This site on NirD, the nitrite reductase small subunit from Actinomycetota, poses a mixed chemical problem. Its strands expose nonpolar side chains that favor burial, while the neighboring loops carry glutamates that are costly to bury without polar partners. An antibody Fv has to accommodate both. Nothing here has been assayed: all structures and effects on binding are a model's predictions.

Target: MTGRGAAEEWQPICRMAELGVGRGVTALVHGQAVAIFRTPDDVVYALGNHDPFAGHVGGGIAKGIVGRRGTVPYVALPAHRHSFDLRTGRCLDDLQVTVPTYEVRVVEGVVLVGKRFRPGSGAVPDPAPDAPAPGRPARTAPH

Starting Fv: VH: EVQLVESGGGLVKPGGSLKLSCAASGFTSDFLAMSWVRQTPEKRLEWVAMIRLDDNKKYYPDSVKGRFTISRDNAKNTLYLQMSSLRSEDTAMYYCARGITDSIMFYWGQGTLVTVSA VL: DIQMTQSPASQSASLGESVTITCLASQTISNSLAWYQQKPGKSPQLLIYAASILKDGVPSRFSGSGSGTKFSFKISSLQAEDFVSYYCQQGFSFPLTFGGGTKLEIK

Predicted structure:
Amino acid sequence: MTGRGAAEEWQPICRMAELGVGRGVTALVHGQAVAIFRTPDDVVYALGNHDPFAGHVGGGIAKGIVGRRGTVPYVALPAHRHSFDLRTGRCLDDLQVTVPTYEVRVVEGVVLVGKRFRPGSGAVPDPAPDAPAPGRPARTAPH
Amino acid sequence: EVQLVESGGGLVKPGGSLKLSCAASGFTSDFLAMSWVRQTPEKRLEWVAMIRLDDNKKYYPDSVKGRFTISRDNAKNTLYLQMSSLRSEDTAMYYCARGITDSIMFYWGQGTLVTVSA
Amino acid sequence: DIQMTQSPASQSASLGESVTITCLASQTISNSLAWYQQKPGKSPQLLIYAASILKDGVPSRFSGSGSGTKFSFKISSLQAEDFVSYYCQQGFSFPLTFGGGTKLEIK
């Protein structure tokens, strides 16, 4: 059961400045382990941390290394050489595998994580970092 | 410079009405909610209203529900609190606040005083 | 409604000392707790959110900890400007509720 309360639509995780570029951190969001990544272009992504290709020896997706393949930002897990599209959670090396994604906003330098999302396809890009995400988060009035 | 400026406070008789305003300026980031919080003469802090900026859903505690209405004017970047059926226990300093979530008041105005007495 | 019991209501301390303020929630609020500072004649100002995350610009001598029902706020190496009032606030469920406050006074 998640620990989410009715007033907790968005959970603050950390300051943006505390995220290392290209590295993952793990956070607990509504009782679920979530891997959070900052890309070199300063976009923040969040995936479920469960690695579907790890057996009982799990370090989670947060152990992965951020990369880019063309326009696609991904996280690569060297142990089994599978990569996940940071925008969609889709495994780039096995199209039948997808991990959950989470809505992310950065407001006043604070990384906020919102609702869990698992698209059926791999082709749903997140908005630019300065634009609201679809759905619940990021659609506040401009300043 | 981020600013929240409340106005519209004053002296009013029990049963009366008053409308508070909060002008917001200088915000460079998206914020998810605006709230009114009051501080009684005994220095207790009480949350009294919140409006979500994405869908305009409004929330109130039972103590003011049905008597207070929060609203906003996006074109003027202004938050309002319409108060009616005022009681002596509504006497307080009323603060406008802006939050990065539904529940965290990241910025506060300086307040406007409402006094309800015969 | 979630009641927040803040203690102590007042506390005396000397410059350079450390103090701890406690908030107890009447039910679990996960880590959805904020701490505010209020100087005389001014509005409250956010110091800490999510129990332990400092707002930008808040000095590192301030810290927060806890989860569930018991939360602590600590000031290390008290400065003269720290002798003001402090409030906790839960953000777990509506209605949002505050602790009763703690006034910190210089000995």
């Amino acid at each position: 059961m998640t620990g989410r309360g009715a007033a907790e639509e968005w959970q603050p995780i950390c300051r943006m400045a505390e995220l290392g570029v290209g590295r993952g951190v793990t956070a607990l969001v509504h009782g679920q382990a979530v891997a959070i990544f900052r890309t070199p272009d300063d976009v923040v992504y969040a995936l479920g941390n469960h690695d579907p290709f790890a057996g009982h020896v799990g370090g989670g997706i947060a152990k992965g290394i951020v990369g880019r393949r063309g326009t696609v930002p991904y996280v690569a897990l060297p142990a089994h050489r599978h990569s996940f599209d940071l925008r969609t959670g889709r495994c780039l090396d096995d199209l039948q595998v997808t991990v959950p994604t989470y809505e992310v906003r950065v407001v006043e330098g604070v990384v906020l994580v919102g609702k869990r999302f698992r698209p059926g396809s791999g082709a749903v890009p997140d908005p630019a970092p300065d634009a609201p995400a679809p759905g619940r988060p990021a659609r506040t009035a401009p300043h | 410079e981020v600013q929240l400026v409340e106005s519209g406070g004053g002296l009013v008789k029990p049963g009366g009405s008053l409308k508070l305003s909060c002008a917001a300026s200088g915000f460079t980031s998206d914020f998810l909610a605006m709230s009114w919080v009051r501080q009684t003469p005994e220095k207790r802090l009480e949350w009294v209203a919140m409006i979500r900026l994405d869908d305009n859903k409004k929330y109130y505690p039972d103590s003011v529900k049905g008597r207070f209405t929060i609203s906003r004017d996006n074109a003027k970047n202004t938050l309002y609190l319409q108060m009616s059926s005022l009681r002596s226990e509504d006497t307080a300093m009323y603060y406008c606040a802006r939050g990065i979530t539904d529940s965290i008041m990241f910025y506060w105005g300086q307040g406007t005083l409402v006094t309800v007495s015969a | 409604d979630i009641q927040m019991t803040q203690s102590p209501a007042s506390q005396s301390a000397s410059l350079g000392e450390s103090v701890t303020i406690t908030c107890l929630a009447s039910q679990t609020i996960s880590n959805s707790l904020a701490w505010y500072q209020q100087k005389p004649g001014k509005s409250p100002q956010l110091l800490i959110y999510a129990a332990s995350i400092l707002k930008d610009g808040v000095p590192s001598r301030f810290s927060g900890s806890g989860s569930g029902t018991k939360f602590s706020f600590k000031i290390s190496s008290l400065q003269a400007e720290d002798f003001v009032s402090y409030y906790c606030q839960q953000g777990f469920s509506f209605p949002l509720t505050f602790g009763g406050g703690t006034k910190l006074e210089i000995k």

Binder residues are marked HC (heavy chain) or LC (light chain), and unmarked residues belong to the target. Numbering is sequential along each chain. The starting Fv is the current lead at the outset.

## Variant 1

HC Ile100→Val shortens a CDR-H3 residue resting on Val107, Glu108 and Val110. LC Ser30→Gly alters a CDR-L1 residue grazing Gly3, and LC Phe92→Leu replaces a CDR-L3 ring lying along Gly3, Arg4 and Gly5. Together they are predicted to impair binding. No reliable pose emerges, though lost packing surface is a plausible cause.

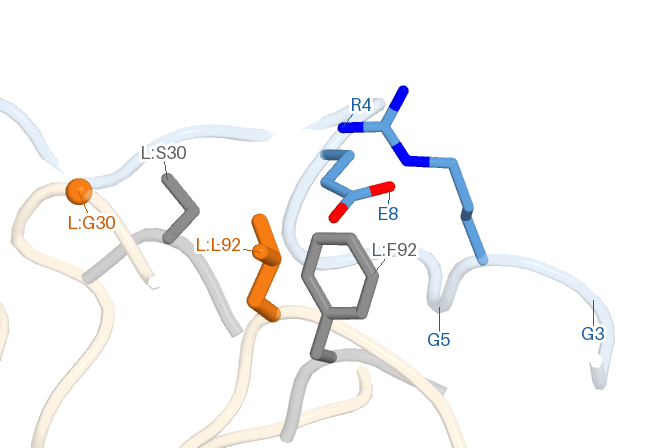
LC Phe92→Leu and Ser30→Gly near Gly3, Arg4, Gly5 and Glu8, with old side chains gray, new ones orange and target residues blue. These views use one predicted model apiece and draw its polar contacts as dashes; some don't hold up in repeat predictions, and the text doesn't count them.

## Variant 2

HC Phe106→Pro replaces a CDR-H3 ring covering Glu108 and Val110, while LC Phe92→Tyr adds a hydroxyl to the ring beside Gly3 through Gly5. The pair is predicted to impair binding greatly. Placement is uncertain, but proline both removes the aromatic surface and constrains the backbone, so it may distort the loop.

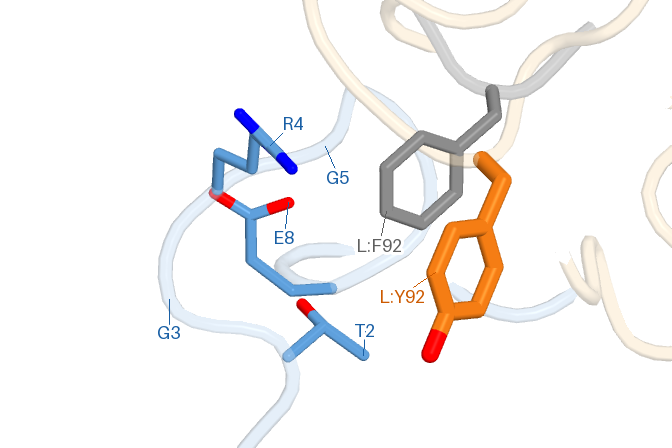
LC Phe92→Tyr beside Thr2 through Gly5 and Glu8.

## Variant 3

HC Ser29→Asn, in CDR-H1, and LC Ser32→Arg, in CDR-L1, replace serines hydrogen-bonded to Glu108 and Glu8, respectively. The model predicts impaired binding. The arginine forms a salt bridge with Glu8 and touches Gln11, but the asparagine finds no lasting partner. The pose shifts, separating HC Thr101 from Leu112 and HC Phe106 from Glu108. The new charge pair apparently cannot repay these losses.

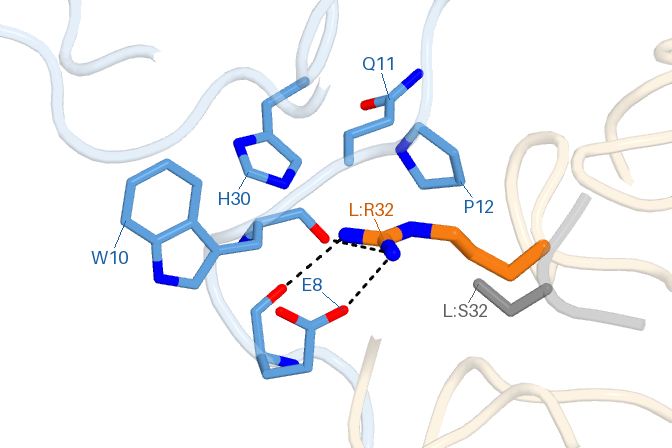
LC Ser32→Arg with Glu8, Trp10, Gln11 and Pro12.

## Variant 4

HC Gly26→Ser alters a CDR-H1 residue with no stable target contact, and HC Ile100→Tyr puts a ring where isoleucine meets Val107, Glu108 and Val110. This variant is predicted to impair binding severely. No dependable pose results. Tyrosine may crowd the valines, although losing glycine could also strain CDR-H1.

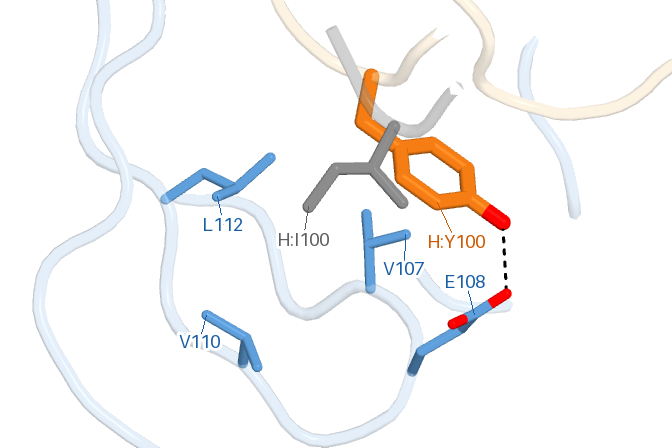
HC Ile100→Tyr near Val107, Glu108, Val110 and Leu112.

## Variant 5

HC Phe27→Gln changes a CDR-H1 residue without a steady target partner. LC Asn31→Met replaces one brushing Glu8 and Gln11, and LC Phe94→Ile removes a ring from Ala7. The combination is predicted to impair binding. Its placement is unresolved, but HC Phe27 may support its own loop, a role that target contacts would not reveal.

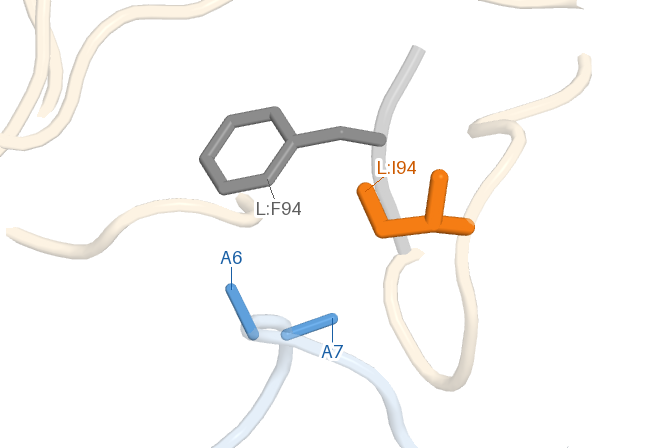
LC Phe94→Ile beside Ala6 and Ala7.

## Variant 6

LC Phe92→Tyr, Ser93→Arg and Leu96→Trp remodel CDR-L3. The old phenylalanine lies along Gly3 through Gly5 and bonds through its backbone to Ala6 and Ala7. The serine skims both alanines, and the leucine skims Ala7. These changes are predicted to improve binding, and all carry forward into the current lead.

The arginine lies against Gly5, while the tyrosine and tryptophan lightly touch Ala6 through Glu8. HC Tyr59 reaches Ala6, and Glu8 trades its hydrogen bond with LC Ser32 for one with HC Thr101, which leaves Trp10. The target's N-terminal loop seems to settle better between the chains, though no single change can be credited. The same tyrosine appears in variant 2, which casts more suspicion on that variant's proline.

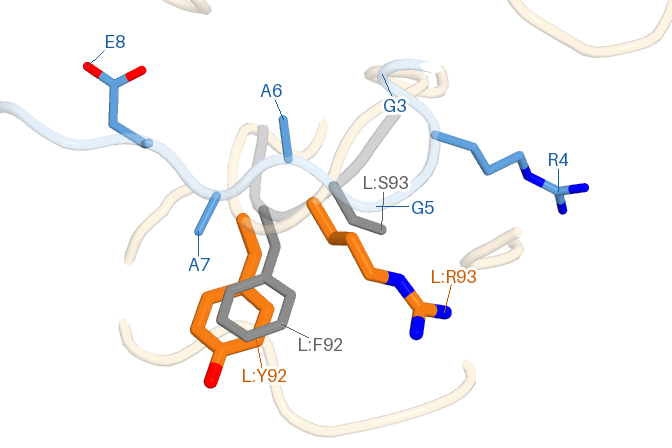
LC Phe92→Tyr and Ser93→Arg along Gly3 through Glu8.

## Variant 7

HC Asp30→Leu removes a CDR-H1 charge that now sits against Val107, and HC Ile104→Gln makes a CDR-H3 contact with Pro12 polar. A large impairment of binding is predicted, with no trustworthy pose. Glutamine probably suits the proline ring poorly, and the aspartate may be useful near Arg105, its salt-bridge partner in the starting Fv.

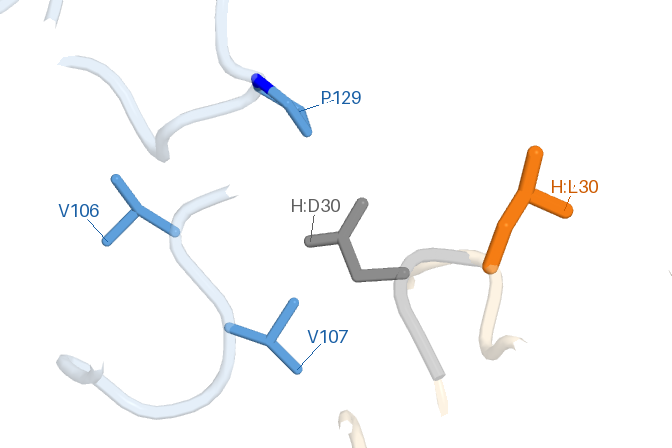
HC Asp30→Leu near Val106, Val107 and Pro129, overlaid on the earlier design's pose.

## Variant 8

HC Phe31→His alters a CDR-H1 ring on Val107 and Glu108, HC Arg52→Tyr replaces the CDR-H2 salt-bridge partner of Glu9, and HC Ile100→Val again trims the contact with Val107, Glu108 and Val110. The set is predicted to impair binding sharply. The model cannot place it reliably, but giving up both charge pairing and nonpolar surface is probably costly.

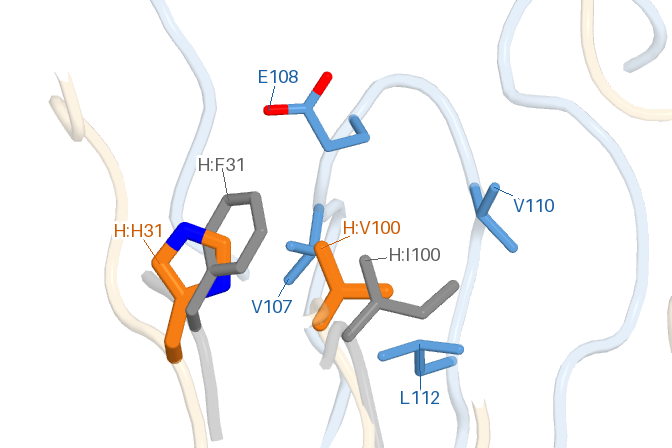
HC Ile100→Val and Phe31→His near Val107, Glu108 and Val110, overlaid on the earlier design's pose.

## Variant 9

HC Phe31→Trp enlarges the ring on Val107 and Glu108. LC Ala50→Val adds bulk where CDR-L2 grazes Pro12, and LC Tyr92→Leu removes a ring lightly touching Ala6 through Glu8. Binding is predicted to be greatly impaired, and no clear pose appears. Crowding is possible, as is a preference for a ring at LC position 92, where leucine again accompanies a loss.

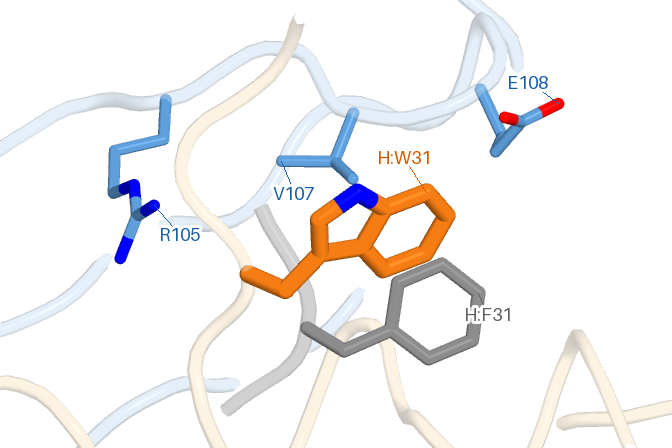
HC Phe31→Trp beside Arg105, Val107 and Glu108.

## Variant 10

HC Phe31→Ala strips the ring from Val107 and Glu108, HC Ile104→Phe enlarges a contact with Pro12, and LC Tyr49→Arg replaces a framework ring on Pro12 and Val110. The model predicts heavily impaired binding and settles on no pose. Arginine likely suits this nonpolar patch poorly. HC Phe31 may also be well fitted, since smaller, larger and more polar replacements all accompany losses.

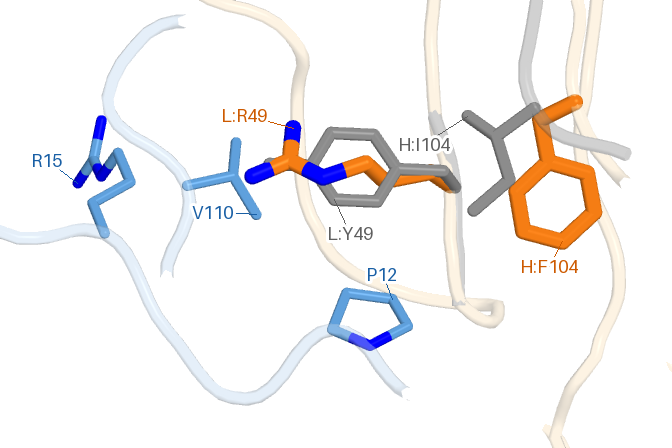
LC Tyr49→Arg and HC Ile104→Phe near Pro12, Arg15 and Val110, overlaid on the earlier design's pose.

## Variant 11

HC Ile100→Met unbranches the side chain on Val107, Glu108 and Val110, while HC Ser103→Tyr enlarges a CDR-H3 residue whose backbone bonds to Glu8. These changes are predicted to impair binding substantially, leaving placement uncertain. Valine, tyrosine and methionine at HC position 100 all appear in weaker designs, suggesting that isoleucine's shape matters, though it is never changed alone.

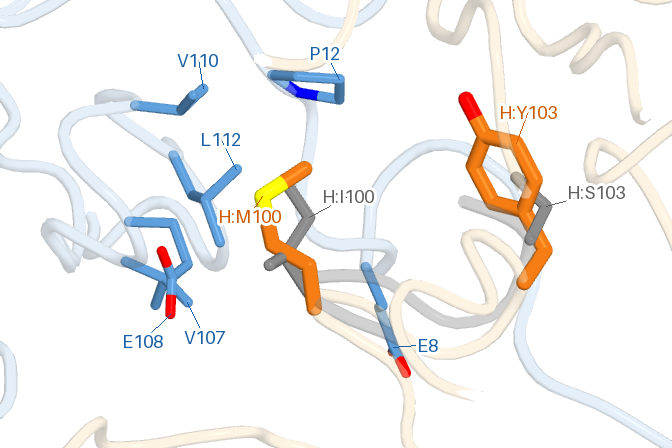
HC Ile100→Met and Ser103→Tyr with Glu8, Pro12, Val107, Glu108 and Val110.

## Variant 12

HC Asp55→Gly removes a CDR-H2 charge with no steady target contact, and LC Ile53→Leu reshapes a CDR-L2 residue grazing Ile13. The pair is predicted to improve binding, and both changes join the current lead.

The glycine still has no partner, and the leucine only brushes Pro12 and Ile13. Elsewhere, HC Ser29 regains Glu108, HC Thr101 returns to Trp10, and HC Asp102 settles against Glu8. Contacts at the changed positions hardly explain the gain. Less negative charge facing an acidic site, or a more flexible CDR-H2, could contribute.

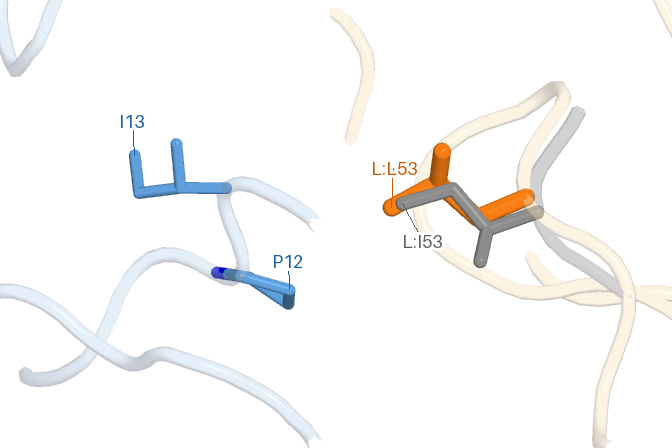
LC Ile53→Leu beside Pro12 and Ile13.

## Variant 13

HC Ser29→Arg replaces a hydrogen-bond partner of Glu108, and HC Ser103→Trp replaces a serine holding Glu8 through both backbone and side chain. The prediction is severely impaired binding. The arginine merely grazes Asp130, and the tryptophan has no stable contact. The pose shifts, with HC Arg52 losing contacts to Ala7 and Glu9 and HC Tyr59 leaving Ala6. As in variants 3 and 11, larger residues seem to fit these positions poorly.

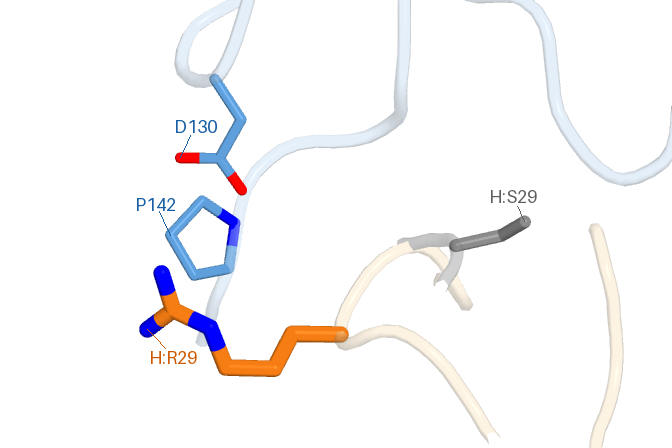
HC Ser29→Arg near Asp130 and Pro142, with the old binder overlaid on the new pose.

## Variant 14

LC Tyr92→Phe removes a hydroxyl from the ring skimming Ala6 through Glu8. LC Phe94→Tyr adds one to a residue that rests on Ala6 and bonds through its backbone to Gly5 and Ala6. Binding is predicted to be essentially unchanged, so the current lead stays. The new tyrosine keeps those contacts, and the phenylalanine's backbone bonds to Glu8, while HC Ser29 loses Glu108. Backbone pairing may explain why the hydroxyls seem to matter little.

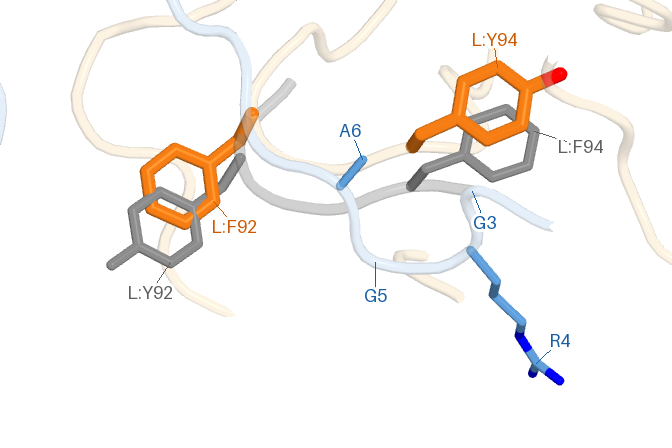
LC Phe94→Tyr and Tyr92→Phe along Gly3 through Ala6.

## What the target wants

The best design is variant 12, carrying HC Asp55→Gly and LC Ile53→Leu, Phe92→Tyr, Ser93→Arg and Leu96→Trp. It is predicted to bind far better than the starting Fv, with moderate confidence in the interface.

Final Fv: VH: EVQLVESGGGLVKPGGSLKLSCAASGFTSDFLAMSWVRQTPEKRLEWVAMIRLDGNKKYYPDSVKGRFTISRDNAKNTLYLQMSSLRSEDTAMYYCARGITDSIMFYWGQGTLVTVSA VL: DIQMTQSPASQSASLGESVTITCLASQTISNSLAWYQQKPGKSPQLLIYAASLLKDGVPSRFSGSGSGTKFSFKISSLQAEDFVSYYCQQGYRFPWTFGGGTKLEIK

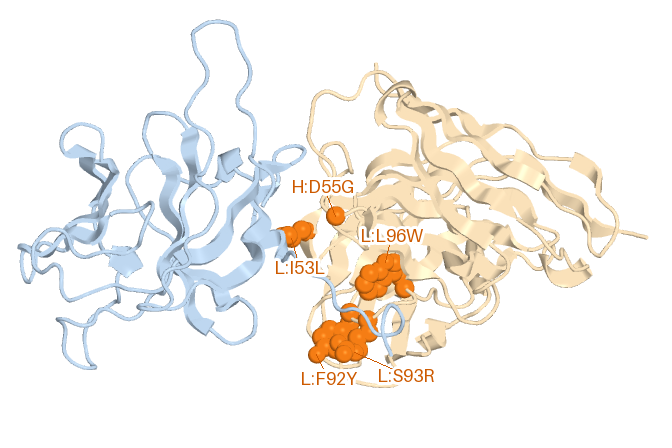
The whole final complex, with the target pale blue, the binder pale orange and side chains that differ from the start as orange spheres.

Because changes always come in groups, preferences at single positions remain inferences. Over Pro12, Val107, Val110 and the adjoining Glu108, the predictions favor fitted nonpolar surfaces: isoleucines at HC positions 100 and 104, and the rings of HC Phe31, HC Phe106 and LC Tyr49.

Charged residues call for well-placed polar partners. The small hydroxyl side chains of HC Thr101 and Ser103 hold Glu8, while HC Ser29 and Tyr107 bond to Glu108. HC Arg52 pairs with Glu9, LC Asp56 with Arg15, and HC Asp62 and LC Asp1 with Arg4. Along Gly5 through Glu8, the favored CDR-L3 offers backbone pairing, phenylalanine or tyrosine at LC positions 92 and 94, and LC Arg93 and Trp96.

The predictions argue against enlarging the serines that meet glutamates, reshaping or charging the nonpolar contacts, putting proline at HC position 106, and adding a salt bridge at the expense of existing packing.